# Substitutions in a minibinder against ribosomal RNA large subunit methyltransferase H

The target was bacterial ribosomal RNA large subunit methyltransferase H.

Target sequence: MHSKGFRFRVLTIAGSFSLWNSFIFCKLMFTILAISDADKHFSGAIQEYEKRLGKLIFFDNLKPFKDENPQLVITKETDKLIEQLHKKYSQHQKILLIKEGKQYDSLGFSELIQGKPTVFIIGGPYGVDERRLKAEFSSLQELSFGAITLPHGLAKLTLIEQIYRATTLWSGKKYHY

Starting binder sequence: SEEMEELERLYEWIARGFRMQMRLIADNMEVARRNGNEEQYEELADLAVQTIRQTAGDFAAVIREMREVEREERRRRQ

Computed backbone of the complex, before any changes:
């Protein structure tokens, strides 16, 4: 019925498409969802990491809510995050970046995100309503880079660098400093 | 024929995957545009163009195989 040549050519075409399909999904696997305006202080460094990562990370920035009342800011920004998480990231692993979160070494972090579409959540300067986020997303994970509060740009850079390190561990490349 | 039916299934599989890839890229382009992230928008636009070029090649390869199968079936009738 099928010649060996025919079967080989069919598998080659399917393999080419499947490889590209995997590339597209890997390219869009990791997202940083943040309440932030453009971060001018670290934009150059972020761009350099993006070049190195081959555009592994998608950045989804939501505009800060401006009000003198911090509680209203927290409420409105948490509303925005919940809406976006349901709309765009319902199937993603959800990891909130927060000082009180769990700290991971590089291997533990790589295991946390390996093979999982993941959205990392960074709140505004007043923080988020953690209780509402946990109530809305029961599987929400909390990640900490330590007790010191980081500016959004540095938090993004730290996160980008950790994702890059994780990908090199999966590929067997040595990027362990 | 069985070979032609397999190629038709392959064509449809590629077409469905391409549609999903283009939808995913377009959704992310919309977010990048709303965020004013010009660099990410341009990167996603480039990815969309690359996806079109890649898939056009895949479709062309399937069509070439369909043509060969049809030519072989005609030869067998003679």
């Amino acid at each position: 019925m099928h010649s060996k040549g025919f079967r080989f050519r069919v598998l080659t075409i399917a393999g080419s498409f499947s490889l590209w399909n995997s590339f597209i999904f890997c390219k869009l696997m990791f997202t940083i969802l943040a309440i932030s305006d453009a971060d001018k202080h670290f934009s150059g460094a972020i761009q350099e990491y993006e070049k190195r990562l081959g555009k592994l990370i998608f950045f989804d920035n939501l505009k800060p809510f401006k009000d003198e009342n911090p509680q209203l800011v927290i409420t409105k920004e948490t509303d925005k995050l919940i809406e976006q998480l349901h709309k765009k990231y319902s199937q993603h692993q959800k990891i909130l970046l927060i000082k009180e979160g769990k700290q991971y070494d590089s291997l533990g972090f790589s295991e946390l995100i390996q093979g999982k579409p993941t959205v990392f959540i960074i709140g505004g300067p007043y923080g988020v309503d953690e209780r509402r986020l946990k109530a809305e997303f029961s599987s929400l994970q909390e990640l900490s880079f330590g007790a010191i509060t980081l500016p959004h740009g540095l938090a993004k850079l730290t996160l980008i660098e950790q994702i890059y390190r994780a990908t090199t561990l999966w590929s067997g490349k040595k990027y362990h400093y | 024929s069985e070979e032609m039916e397999e190629l038709e299934r392959l064509y449809e599989w590629i077409a469905r995957g391409f549609r999903m890839q283009m939808r995913l890229i377009a959704d992310n382009m919309e977010v990048a545009r709303r965020n004013g992230n010009e660099e990410q928008y341009e990167e996603l636009a480039d990815l969309a163009v690359q996806t079109i070029r890649q898939t056009a090649g895949d479709f062309a390869a399937v069509i070439r195989e369909m043509r060969e199968v049809e030519r072989e079936e005609r030869r067998r009738r003679q």

All structures and binding outcomes described here are computed predictions, with no experimental measurements behind them.

## Design 1: p.Asp58Phe

Substituting p.Asp58Phe in the binder's second helix raised predicted affinity. Asp58 had hydrogen-bonded to target Ser16 and lain against Phe17, whereas phenylalanine packed against both and also reached Trp20. An aromatic ring probably suited this largely nonpolar surface better than a carboxylate. Target Trp20 also exchanged its hydrogen bond with binder Thr51 for one with Gln21. This design became the parent sequence.

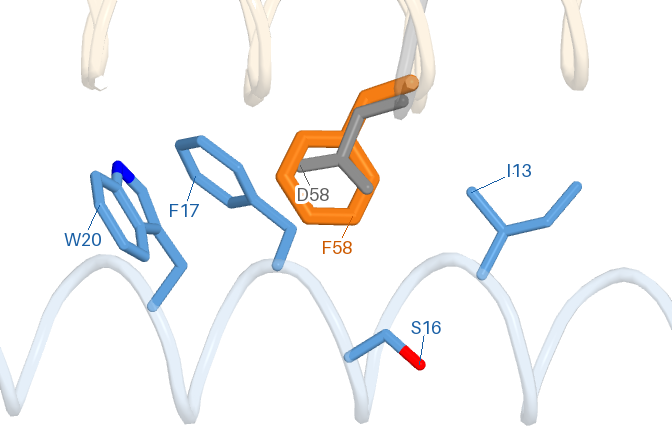
Binder p.Asp58Phe with target Ile13, Ser16, Phe17 and Trp20, showing the old side chain in gray, the new one in orange and target residues in blue. Here and below, any dashes link polar atoms that lie close in one sampled model; some don't hold up in repeat predictions, and the text doesn't count them.

## Design 2: p.Gln21Ala

Predicted affinity was lower with p.Gln21Ala, in the first helix. Glutamine had hydrogen-bonded to target Trp20 and Asn21 while resting against Ile24, but alanine only grazed Asn21 and Ile24. Losing both reach and polar bonding was the likely cost, and Gln21 was retained.

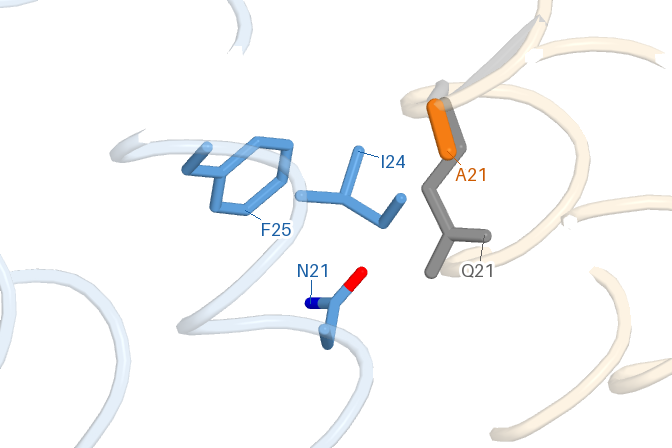
Binder p.Gln21Ala with target Asn21, Ile24 and Phe25.

## Design 3: p.Met20Gln

The first-helix substitution p.Met20Gln left predicted affinity essentially unchanged. Methionine had contacted target Phe25, while glutamine merely brushed Lys174. The methionine contact apparently contributed little here, and the parent sequence was kept.

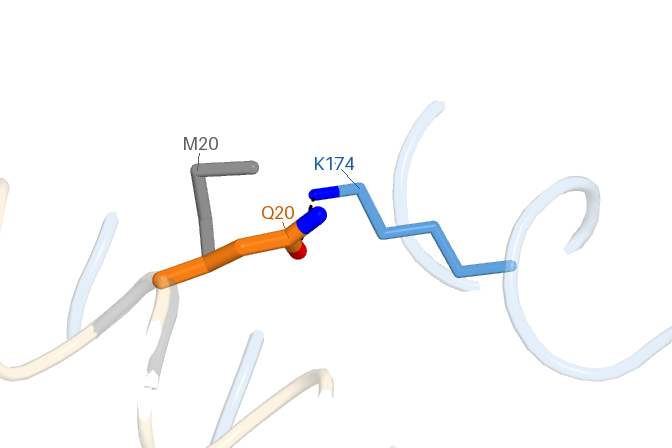
Binder p.Met20Gln with target Lys174.

## Design 4: p.Gln40Ile

With p.Gln40Ile, in the second helix, predicted affinity stayed about the same. Gln40 had lain against target Phe58, but isoleucine found no consistent partner. The binder shifted, and its Asn28 lost contact with target Leu28. The contacts did not explain why these losses were tolerated. Isoleucine was not adopted.

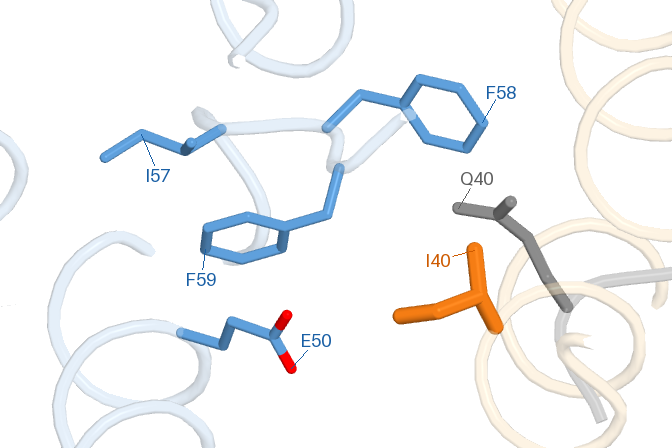
Binder p.Gln40Ile with target Glu50, Ile57, Phe58 and Phe59.

## Design 5: p.Leu24Lys

Introducing p.Leu24Lys into the first helix gave higher predicted affinity. Leucine had contacted target Phe25 and Leu28, and lysine kept only Leu28. Binder Ile25, Asn28 and Leu47 also left target Leu28, but binder Asn35 and Gln40 gained hydrogen bonds to the backbone of target Asn61 and Ile57, respectively. Lysine, with its nonpolar stem and charged tip, may have let the binder settle better against this strand region. The substitution was carried forward.

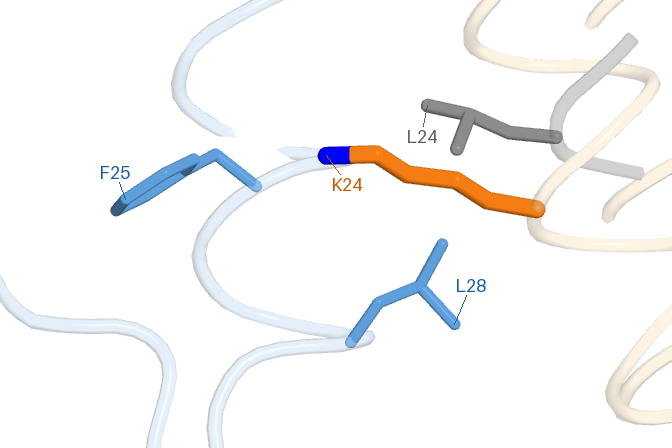
Binder p.Leu24Lys with target Phe25 and Leu28.

## Design 6: p.Met20Gln

On the Lys24 parent sequence, p.Met20Gln lowered predicted affinity. Neither side chain contacted the target consistently, although binder Val31 lost its packing against target Phe58. The contacts offered no clear reason why a previously neutral substitution now carried a cost. Met20 remained.

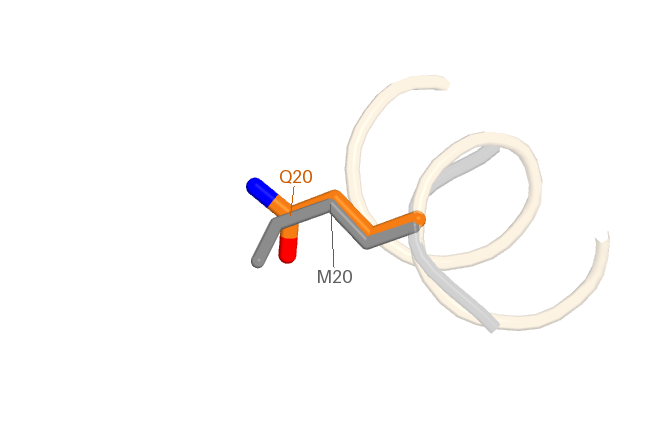
Binder position 20 in the p.Met20Gln design, with no target residue near enough to be drawn.

## Design 7: p.Gln40Asp/p.Glu68Arg

The second-helix pair p.Gln40Asp/p.Glu68Arg had lower predicted affinity than the parent sequence. Asp40 kept contact with target Phe58 and formed a salt bridge with Lys88, but lacked glutamine's hydrogen bonds to the Ile57 and Phe59 backbone. Glu68 had had no regular partner, whereas Arg68 lay against target Arg9, bringing positive charges together. Binder Asn28 and Val31 also left target Phe58. Repulsion was a plausible cause, but the substitutions were not tested separately. Both were discarded.

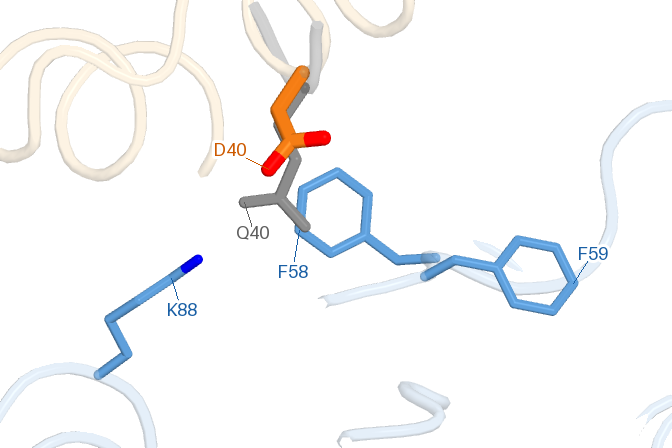
Binder p.Gln40Asp with target Phe58, Phe59 and Lys88.

## Design 8: p.Gln50Glu

No appreciable change in predicted affinity followed p.Gln50Glu, in the second helix. Both side chains packed against target Trp20, suggesting that this contact depended more on their similar shape than on charge. The parent sequence kept Gln50.

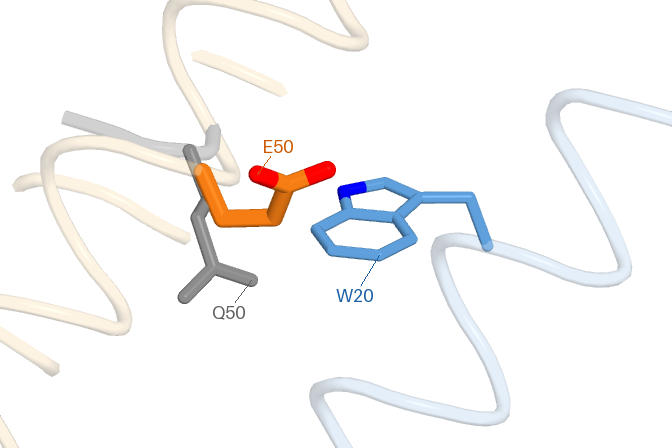
Binder p.Gln50Glu with target Trp20.

## Design 9: p.Gln21Ala/p.Asn28Leu

Combining p.Gln21Ala/p.Asn28Leu in the first helix reduced predicted affinity. Ala21 again lacked the hydrogen bonds to target Trp20 and Asn21, while binder Leu28 contacted target Phe58 as asparagine had. New packing against target Leu28 and Lys88 arose elsewhere, and binder Val31 left target Phe58. Alanine was the likelier liability, having been unfavorable alone in design 2. Neither substitution was kept.

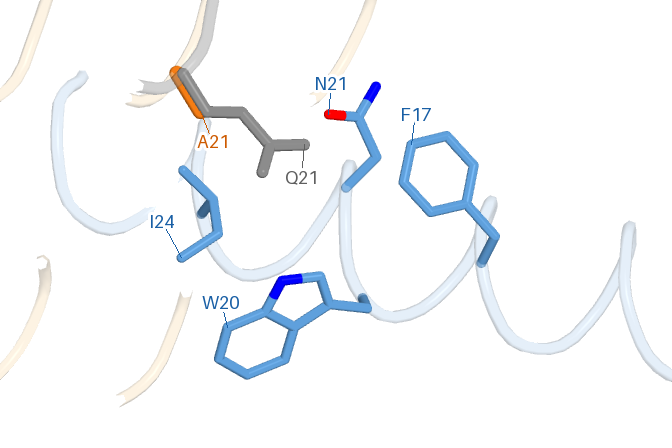
Binder p.Gln21Ala with target Phe17, Trp20, Asn21 and Ile24.

## Design 10: p.Phe58Asp

Predicted affinity was far lower after the reversion p.Phe58Asp. The ring that had packed against target Ser16, Phe17 and Trp20 was gone, and the binder could no longer be placed reliably, so the aspartate's contacts were unknown. Together with design 1, this pointed to binder Phe58 as an anchor, and it was retained.

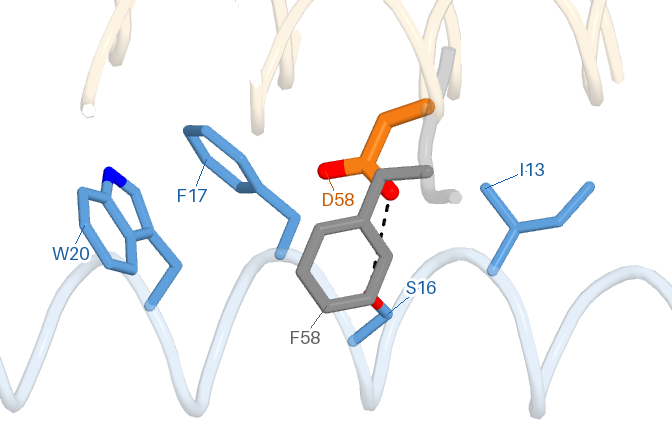
Binder p.Phe58Asp with target Ile13, Ser16, Phe17 and Trp20.

## Design 11: p.Glu6Ile

Near the start of the first helix, p.Glu6Ile led to lower predicted affinity. Glutamate had hydrogen-bonded to target His2 and contacted Val10, while isoleucine packed against His2, Phe6 and Val10. The broader nonpolar contact may not have offset the lost hydrogen bond, or the β-branched side chain may have suited the helix less well. Glu6 stayed.

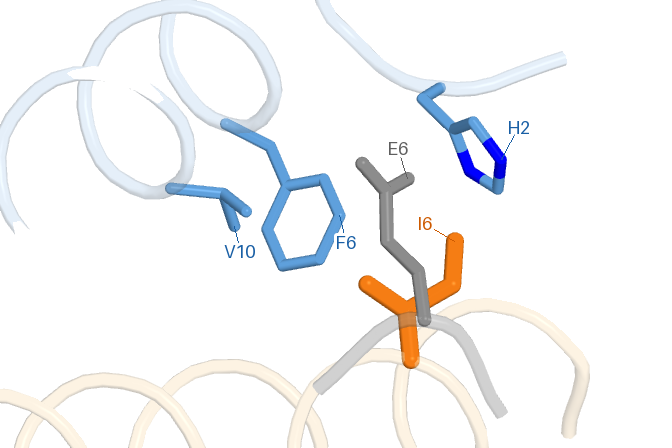
Binder p.Glu6Ile with target His2, Phe6 and Val10.

## Design 12: p.Lys24Leu/p.Gln50Glu

The combination p.Lys24Leu/p.Gln50Glu decreased predicted affinity. Leu24 added target Phe25 and Met29 to the Leu28 contact that lysine had made, and position 50 remained against Trp20. However, binder Asn35 lost its hydrogen bond to the target Asn61 backbone, and Val31 left target Phe58. Because p.Gln50Glu alone had been neutral, the reversion at position 24 was probably responsible, mirroring design 5. The parent sequence was unchanged.

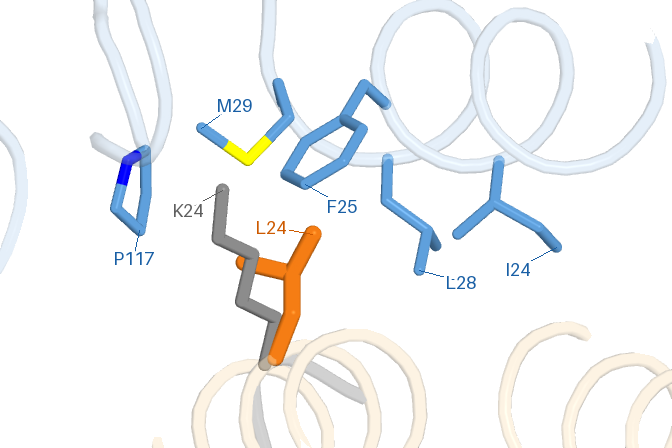
Binder p.Lys24Leu with target Ile24, Phe25, Leu28, Met29 and Pro117.

## Design 13: p.Asn28Leu/p.Gln40Asp

Predicted affinity was higher for p.Asn28Leu/p.Gln40Asp. Binder Leu28 kept asparagine's contact with target Phe58 and added target Leu28, a reasonable match between nonpolar side chains. Asp40 stayed against target Phe58 and traded glutamine's backbone hydrogen bonds for a salt bridge with Lys55. Binder Asp27 gained contact with target Lys88, while Val31 left target Phe58.

Neither substitution was tested alone, so the gain could not be divided between them. Their success together did suggest that Arg68 and Ala21 had been the liabilities in designs 7 and 9. Both substitutions entered the parent sequence.

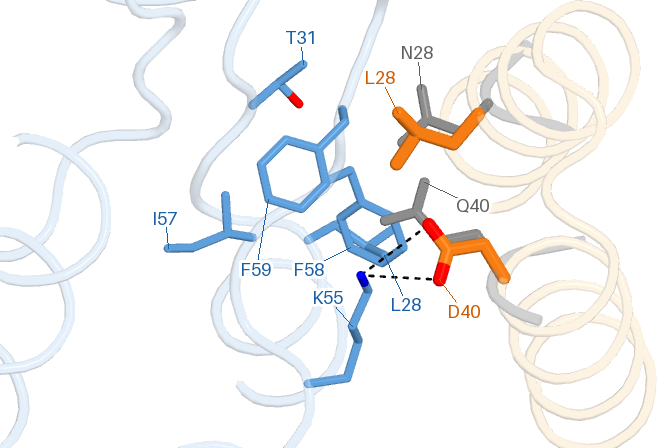
Binder p.Asn28Leu/p.Gln40Asp with target Leu28, Thr31, Lys55, Ile57, Phe58 and Phe59.

## Design 14: p.Leu7Trp

A large drop in predicted affinity accompanied p.Leu7Trp, in the first helix. Leucine had contacted target Phe6, and tryptophan extended to Arg9, Val10 and Ile13 as well. Meanwhile, binder Glu3 lost target His2, and both Asp40 and Glu43 lost target Lys55. The bulky indole may have levered the binder away from these other partners. Leu7 was kept.

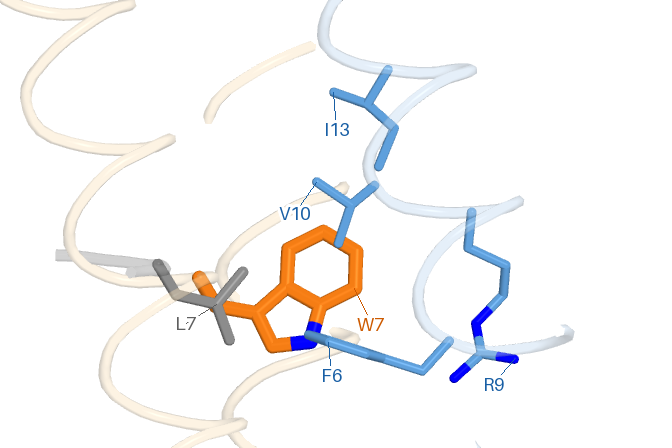
Binder p.Leu7Trp with target Phe6, Arg9, Val10 and Ile13.

## Design 15: p.Val31Asn

Later in the first helix, p.Val31Asn produced much lower predicted affinity. Valine had packed against target Asp60, whereas asparagine made no lasting contact. Binder Lys24 lost a hydrogen bond to target His92, and Asp27 lost its salt bridge with target Lys88. Binder Arg9, Leu10 and Trp13 newly met target Tyr177, suggesting a repositioned helix that valine had helped to hold in place. The substitution was rejected.

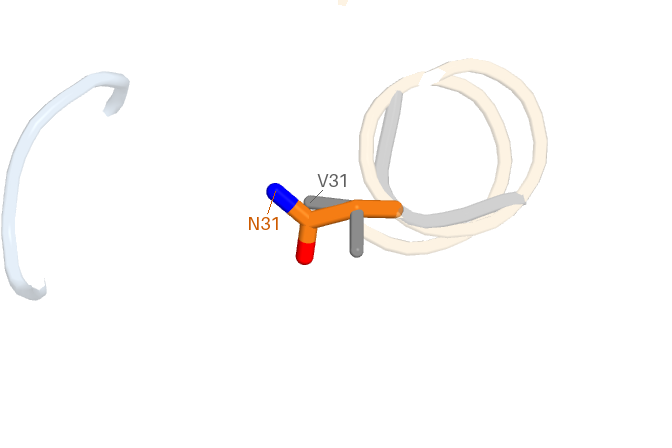
Binder position 31 in the p.Val31Asn design, with no target residue within drawing range.

## Final sequence and interface preferences

Design 13 was the best overall. It carried p.Leu24Lys/p.Asn28Leu/p.Gln40Asp/p.Asp58Phe, and had a confidently modelled interface and far higher predicted affinity than the starting binder.

Final binder sequence: SEEMEELERLYEWIARGFRMQMRKIADLMEVARRNGNEEDYEELADLAVQTIRQTAGFFAAVIREMREVEREERRRRQ

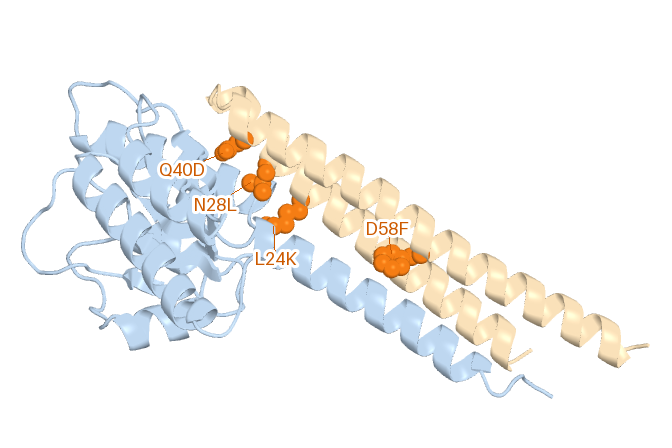
The final complex, with the target in pale blue, the binder in pale orange and side chains that differ from the start as orange spheres.

Along the target's helical face, the predictions favored an aromatic side chain at binder position 58, against target Ser16, Phe17 and Trp20. They also favored glutamine at position 21, hydrogen-bonding to target Asn21, and a moderately sized leucine at position 7, against target Phe6. Binder Leu10, Trp13, Ile14, Ala61 and Val62 covered target Ile13, Ala14 and Phe17 but were never varied.

Toward the target's strands, the predictions favored lysine at binder position 24, which in the final model packed against target Leu28 and hydrogen-bonded to its backbone and to His92. Valine was preferred at position 31, against target Asp60. Nonpolar Leu28 and acidic Asp40 were favored as a pair, both touching target Phe58, with the aspartate also bridging to Lys55. Position 50 accepted either glutamine or glutamate.

The predictions argued against aspartate at binder position 58, alanine at 21, tryptophan at 7, asparagine at 31 and, depending on the background, glutamine at 20. A positive charge beside target Arg9 also appeared best avoided. Extra hydrophobic contact at binder positions 6, 7 and 24 was disfavored, coinciding in each case with the loss of polar interactions.